Scientist: The target is an ArpU family transcriptional regulator from an unclassified Lactobacillus, possibly just one domain: MINGEVENTELDNVKTAKNVRIFLKNVFPDYLIEAGYHRTDIKANKINQNGIVSHKNAAPDGRMKHIYTMQNKCKAVYQAIAGLPDSSKKPFKRILTGVYLEELEDWKVANKLGYCRSRYWELKQQACCQFARSLIFQKTMYDVEIPDLQVFKCESNK

The starting minibinder is: MKDDEEQKKEFEKLLKELREAYFKLIKTGDDDEELRKKIFKDIQRAADILLEMKYRDPEEYEELKEIAKKTAKEIRKEYKEYKKEKKGE

Computed backbone of the complex, before any changes:
């Protein structure tokens, strides 16, 4: 029992995972477009390899600054996926990579992993929640504003 | 107060560990599951500290962000240098 601890830090896994799925499906593609990327660029690790466009050290106009910001948002998202567990029991990186970077259907990813439908969905929910948490760190490392996707349970919400 | 100072020190330690772990992972490939587990654990704790500090002490939070940005630049620089040496023909 620790004074000053967050009173209720229990994550709402269902709502958090829903926010993550909406973000990766609907918001992240906009980041890719505005950054001038395709999903294959992330798969090929081009974003990590290029470094930030700051090597062009000219004072960028507003459009170039926006492009740089969107590129960094893409890097933060990619790193939040890439840093997830990737073991046979917790294949979180493989799940999110397959579905949201390679655009495979969930049933194909589940089949490749050898999991039944219900177990795959449980693992995907866990992967989404861990992604949301890791994204907090990665967006800070890349100095970008990305929505906080975590939803916490409220004590008064009974 | 003391909690902020302790969390800042812990955050700095986590970033140092993450920098070393990421560099080691680059050199040895992505197959080191124990190293990956350590990186994941450290990232989770660092994320918690950032979230708590953003809420409690915005000035200290900005300092933590600056430390993180510096560490991120160092990691990227080390990666570029490693790739040049590997291609160093």
């Amino acid at each position: 029992m620790i004074n000053g601890e967050v009173e209720n830090t229990e994550l709402d896994n269902v709502k958090t995972a829903k926010n993550v799925r909406i973000f990766l499906k609907n918001v992240f593609p906009d980041y890719l477009i505005e950054a001038g990327y395709h999903r294959t660029d992330i798969k090929a690790n081009k974003i990590n390899q290029n470094g930030i466009v700051s090597h062009k050290n000219a004072a960028p106009d507003g459009r170039m600054k926006h492009i740089y910001t969107m590129q960094n948002k893409c890097k933060a998202v990619y790193q939040a996926i890439a840093g997830l567990p990737d073991s046979s029991k917790k294949p979180f990186k493989r799940i999110l990579t397959g579905v949201y970077l390679e655009e495979l259907e969930d049933w194909k990813v589940a089949n490749k992993l050898g999991y039944c439908r219900s177990r795959y969905w449980e693992l995907k929910q866990q992967a989404c929640c861990q992604f949301a948490r890791s994204l907090i760190f990665q967006k800070t490392m890349y100095d970008v504003e990305i929505p906080d996707l975590q939803v916490f349970k409220c004590e008064s919400n009974k | 107060m003391k909690d902020d100072e302790e969390q800042k020190k812990e955050f700095e330690k986590l970033l140092k560990e993450l920098r070393e772990a990421y560099f080691k992972l680059i050199k040895t490939g992505d197959d080191d599951e124990e190293l990956r587990k350590k990186i994941f654990k450290d990232i989770q704790r660092a994320a918690d500290i950032l979230l708590e500090m953003k809420y409690r002490d915005p000035e200290e939070y900005e300092e933590l962000k600056e430390i993180a940005k510096k560490t991120a630049k160092e990691i990227r620089k080390e990666y570029k240098e490693y790739k040049k040496e590997k291609k160093g023909e």

Colleague: Every structure and binding outcome here is computed, not measured.

Scientist: The binder's A72, in helix 3, rests against the target's M141. With A72R, would it hold on more firmly?

Colleague: Yes, the prediction is a firmer hold. Arginine keeps that contact, hydrogen-bonds to M141's backbone and reaches the target's Y142. Its length and polar tip probably exploit surface that alanine cannot reach. This variant becomes the incumbent, the design to beat.

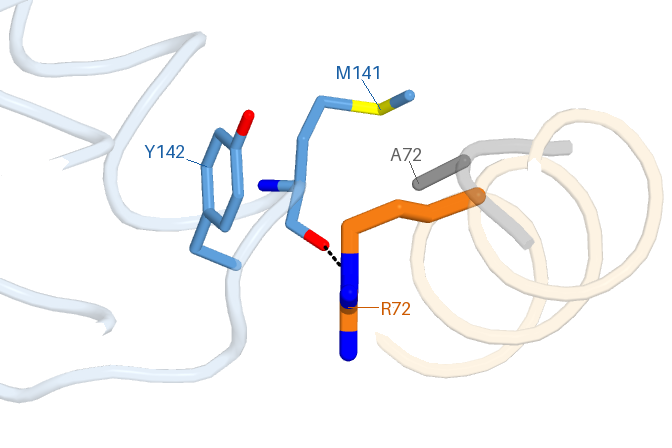
A72R beside the target's M141 and Y142, with the old side chain gray, the new one orange and target residues blue. Dashes in these pictures mark polar contacts in a single prediction; the text goes by what most predictions agree on, which may be fewer bonds.

Scientist: In binder helix 2, F40 lies against the target's L84, P85 and Q130, while D48 forms a salt bridge with its R133. Which way do F40Y and D48W push binding?

Colleague: Sharply downward in the prediction, so the incumbent stays. No reliable complex emerges. Tryptophan cannot make the salt bridge, and tyrosine's hydroxyl may fit poorly, but I can't separate the two effects.

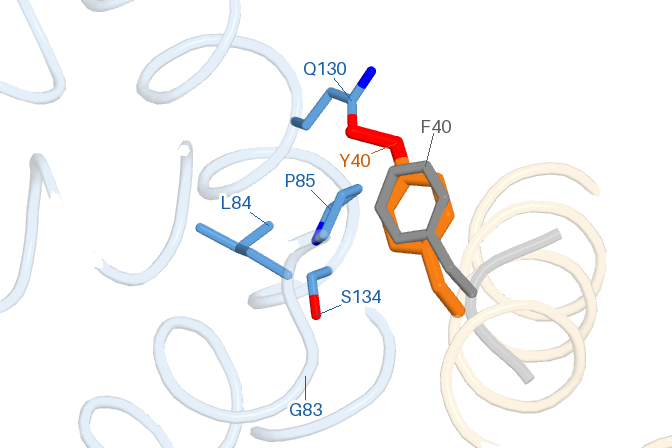
F40Y with the target's L84, P85 and Q130.

Scientist: Do F40L and L50I weaken the interaction? The binder's F40 has those same partners, and its L50, also in helix 2, touches the target's I136, F137 and T140.

Colleague: Yes, the modelled interaction weakens, and both are dropped. Isoleucine keeps its partners, while the smaller leucine loses Q130. That suggests the ring's reach matters, though isoleucine's branching could also cost something.

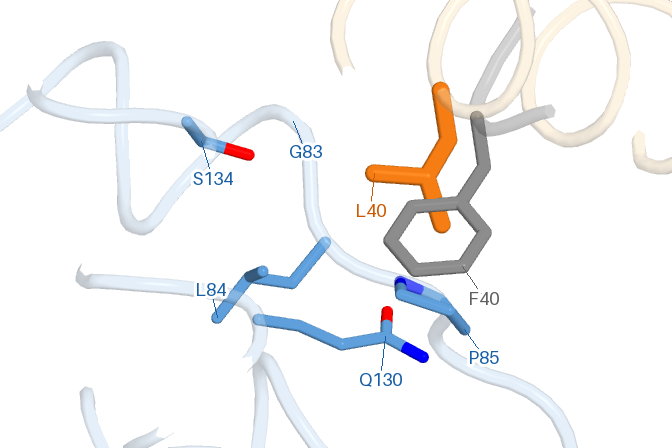
F40L with the target's L84, P85 and Q130.

Scientist: The binder's Q7, in helix 1, has no lasting target contact, and its L51, in helix 2, meets the target's F152. Would Q7Y with L51R strengthen binding?

Colleague: Yes, predicted binding strengthens, giving a new incumbent. Arginine stays against F152 and adds a salt bridge to the target's D148, while tyrosine finds no partner. The bridge plausibly outweighs a new like-charge approach between binder E52 and target E7, though neither edit is tested alone.

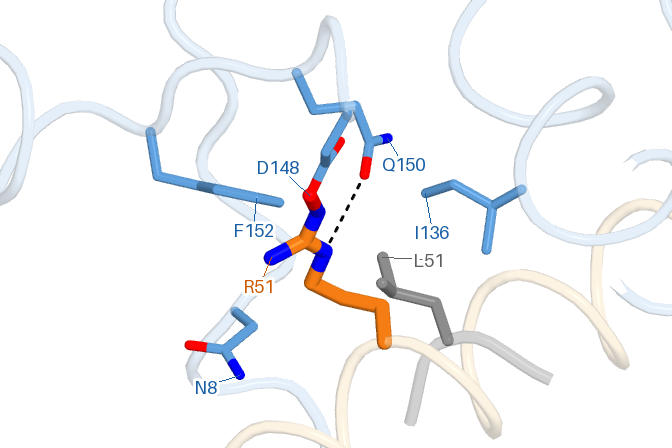
L51R with the target's D148 and F152.

Scientist: In the incumbent, Q44 on helix 2 touches the target's R133 and hydrogen-bonds to both R133 and S134. Would you expect Q44S to help engagement?

Colleague: Yes, it should help, and it is carried forward. Serine still touches R133 but gives up those hydrogen bonds. The binder shifts, and its R36 now hydrogen-bonds to the target backbone at A82 and L84. Perhaps the shorter side chain lets the helix settle better.

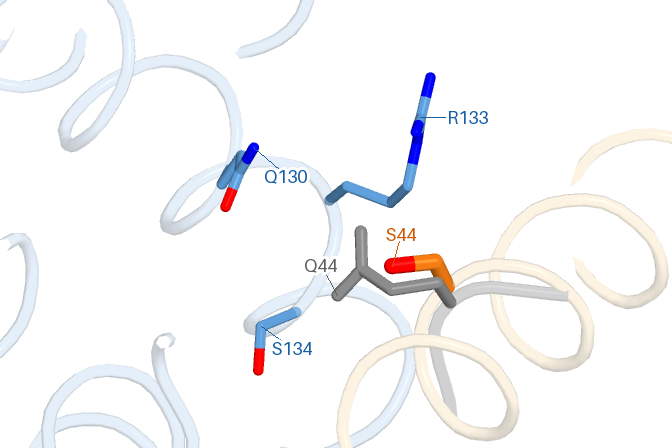
Q44S with the target's R133 and S134.

Scientist: The binder's L15, in helix 1, sits against the target's F137. Would L15D give a firmer grip?

Colleague: No, the predicted grip is far weaker, so leucine stays. The models settle on no trustworthy arrangement. Burying a charge beside an aromatic ring is probably costly, and it may disturb the binder's own packing.

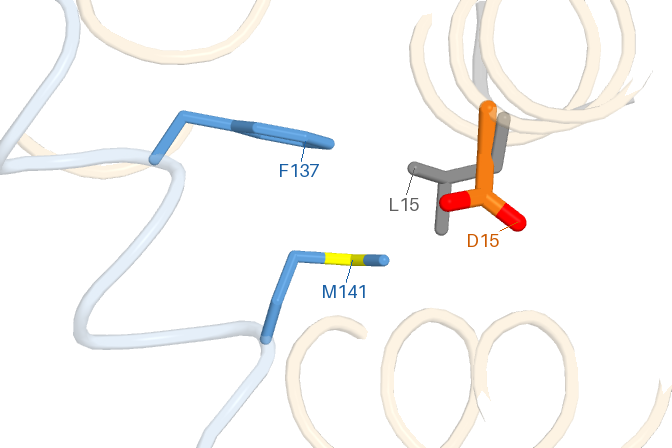
L15D with the target's F137 and M141.

Scientist: The binder's K2, in a loop, lacks a regular partner. In helix 3, its K65 touches the target's T140, and its R76 lies near the target's similarly charged K75. Where do K2M, K65R and R76E send binding?

Colleague: Upward, by prediction, and all three join the incumbent. R65 keeps T140 and gains a salt bridge to the target's D143. E76 removes the like-charge pairing and grazes the target's Y142, while M2 stays uninvolved. Better charge matching may explain the gain, despite binder R36 losing its bond to target L84.

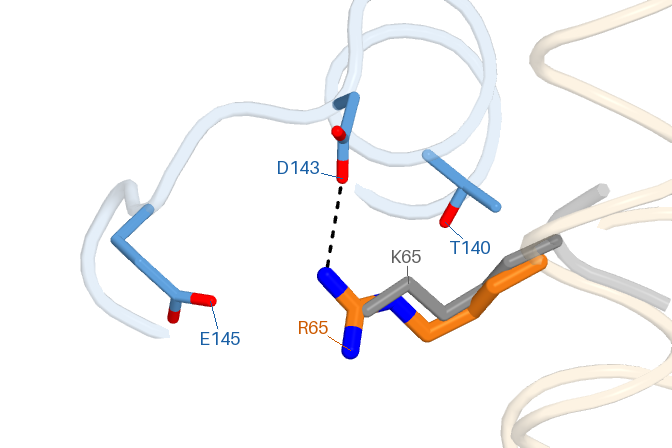
K65R with the target's T140 and D143.

Scientist: Do L15I and I75V loosen the interaction? The binder's L15 contacts the target's F137, and its I75, in helix 3, just brushes the target's M141.

Colleague: No, the computed interaction is essentially unaffected, and the incumbent stands. Isoleucine still meets F137, and valine loses the faint M141 contact. Elsewhere, binder R36 regains its bond to target L84, and binder Y79 leaves target N50. Position 15 seems to accept another hydrophobic side chain of similar size.

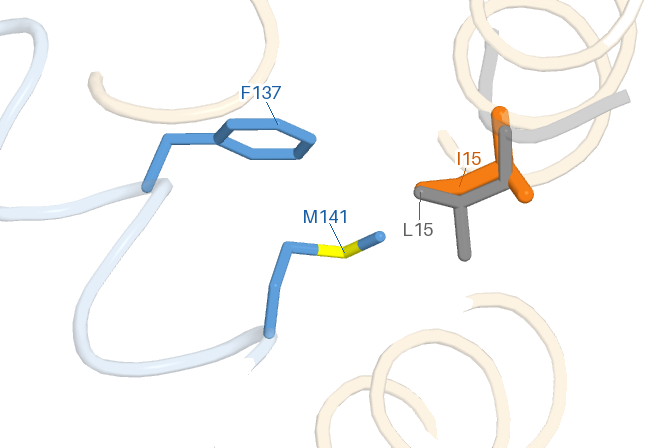
L15I with the target's F137 and M141.

Scientist: In binder helix 3, R65 and K69 form salt bridges with the target's D143, R65 also touches T140, and R72 holds M141 and Y142. Would R65T, K69P and R72W make binding stronger?

Colleague: No, it is predicted to weaken instead, so none is kept. Threonine retains T140, proline meets M141 and D143, and tryptophan lies against the target's F137 and M141. But the salt bridges and R72's backbone hydrogen bond vanish, and proline tends to disrupt helices. New contacts, including a hydrogen bond from binder E76 to Y142, apparently don't compensate.

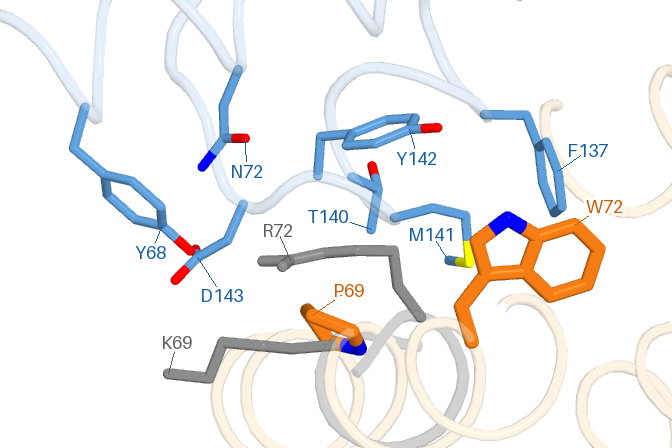
R72W and K69P with the target's F137, M141, Y142 and D143.

Scientist: The binder's I43, in helix 2, nestles against the target's S134 and F137, and its Y79, in helix 3, touches the target's N50. Should I43T and Y79F help engagement?

Colleague: No, they are expected to hinder it badly, and both are discarded. Threonine keeps only F137, and phenylalanine loses N50. The binder shifts, breaking its R51's links to the target's D148 and Q150. I suspect the polar threonine beside F137, though the edits come together.

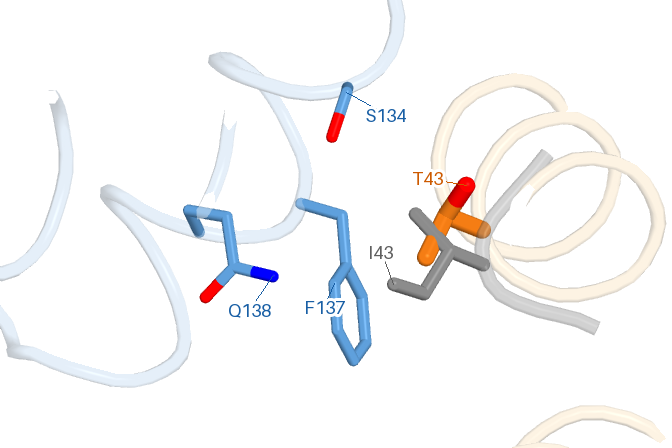
I43T with the target's S134 and F137.

Scientist: Binder L18, in helix 1, touches the target's F137, and binder A47, in helix 2, fits against the target's R133 and I136. Would L18F with A47H hold the target more firmly?

Colleague: No, far less firmly in the models, leaving the incumbent in place. No credible binding position appears. Both edits enlarge side chains already touching the target, so crowding is a reasonable guess.

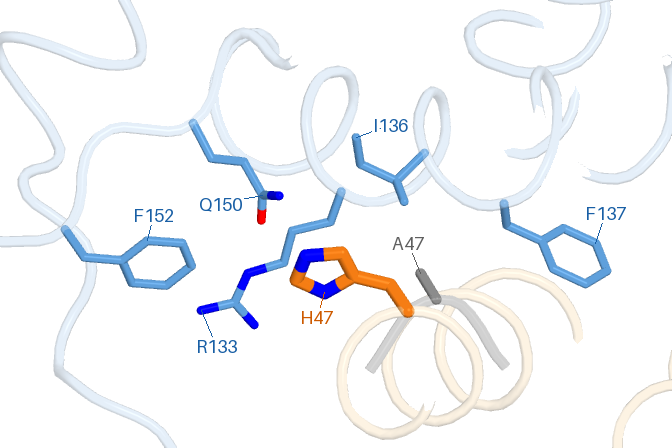
A47H with the target's R133, I136 and F137.

Scientist: The binder's K37, in helix 2, makes no persistent target contact, and its Y79 touches the target's N50. In which direction do K37M and Y79H move binding?

Colleague: Upward in the prediction, and this variant takes over as incumbent. Methionine reaches the target's P85, while histidine lets go of N50. The added hydrophobic contact may be responsible, and the N50 contact looks dispensable.

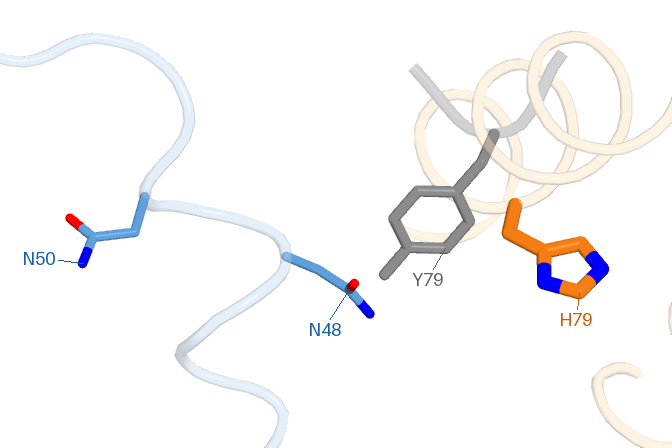
Y79H with the target's N48 and N50.

Scientist: Binder R36, in helix 2, hydrogen-bonds to the target's A82 backbone and touches P85 and D86, near the positively charged K93. Binder L50 contacts the target's F137 and T140. Do R36M and L50W weaken the interaction?

Colleague: Yes, the predicted weakening is severe, and neither is retained. There is no dependable complex to inspect. Methionine would remove the repulsion but also the hydrogen bond, and tryptophan may be too bulky.

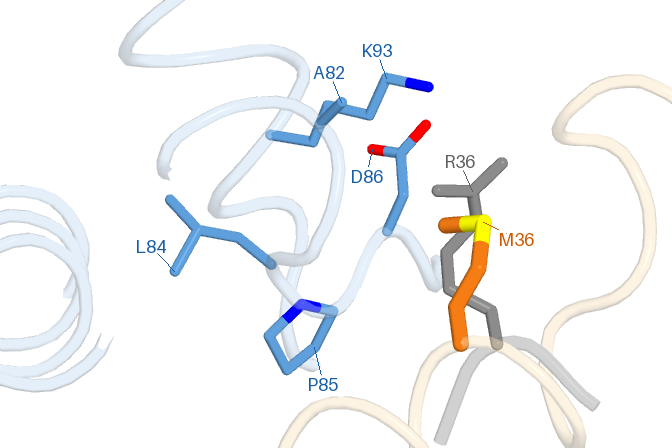
R36M with the target's A82, P85, D86 and K93.

Scientist: The binder's I43 and L50 share the target's F137, with I43 also touching S134 and L50 touching T140. If it carried I43V and L50M, would binding strengthen?

Colleague: No, modelled binding weakens, so the incumbent remains. Valine keeps both partners, but methionine loses F137. Looser packing around that ring may outweigh a new hydrogen bond from binder E33 to the target's D86 backbone.

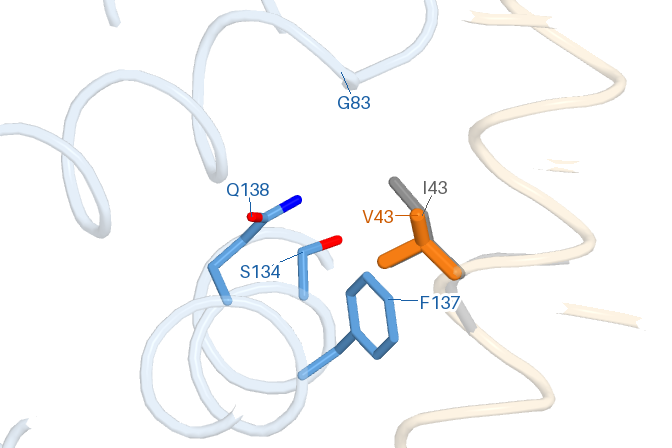
I43V with the target's S134 and F137.

Scientist: Binder L50 lies against the target's F137 and T140. In helix 3, its I75 skims the target's M141 and its K80 has no stable partner. Would you expect L50Q, I75E and K80Q to help?

Colleague: No, they should hinder engagement greatly, and they are set aside. Glutamine 50 keeps both contacts and even hydrogen-bonds to T140, while the other two positions' contacts hardly change. The contacts don't explain the drop, though polar groups beside hydrophobic surface may pay heavily for shedding water.

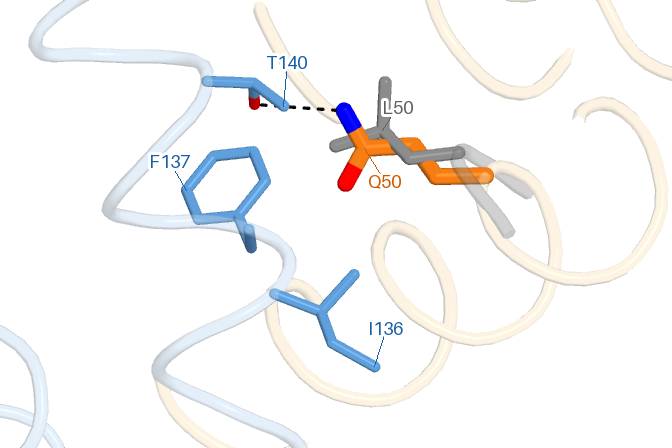
L50Q with the target's I136, F137 and T140.

Scientist: Which design comes out best overall?

Colleague: The one carrying K2M, Q7Y, K37M, Q44S, L51R, K65R, A72R, R76E and Y79H. Its predicted binding is far better than the starting design's, with a confidently modelled interface: MMDDEEYKKEFEKLLKELREAYFKLIKTGDDDEELRMKIFKDISRAADILREMKYRDPEEYEELREIAKKTRKEIEKEHKEYKKEKKGE

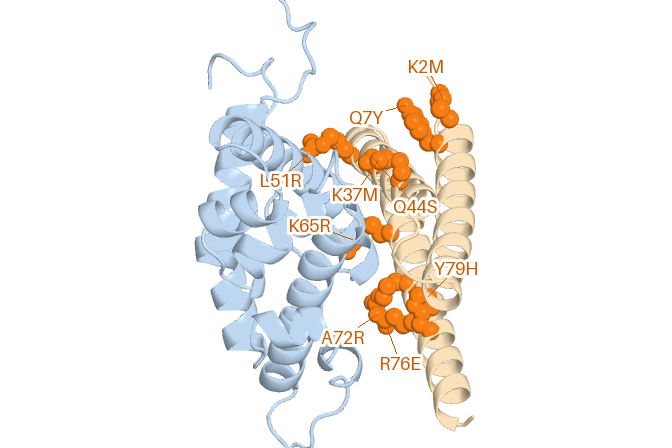
The final complex, with the target pale blue, the binder pale orange and side chains that differ from the start as orange spheres.

Scientist: So what does this target want from a binder?

Colleague: The predictions favor a snug hydrophobic cluster around the target's F137, supplied by binder L15, L18, I43, A46 and L50. They favor small side chains at binder 44 and 47, beside the target's R133, and phenylalanine at 40 with methionine at 37 against the target's P85.

Around that core they favor long positive side chains: binder R51 for target D148, R65 and K69 for D143, and R36 and R72 for the backbone at A82 and M141. The binder's negative D48 complements the target's R133.

They disfavor polar or charged groups in the F137 cluster, extra bulk at tight positions, proline within helix 3 and giving up salt bridges. Most of these preferences are inferred from combined edits. Only the gains from A72R and Q44S, and the loss from L15D, are isolated.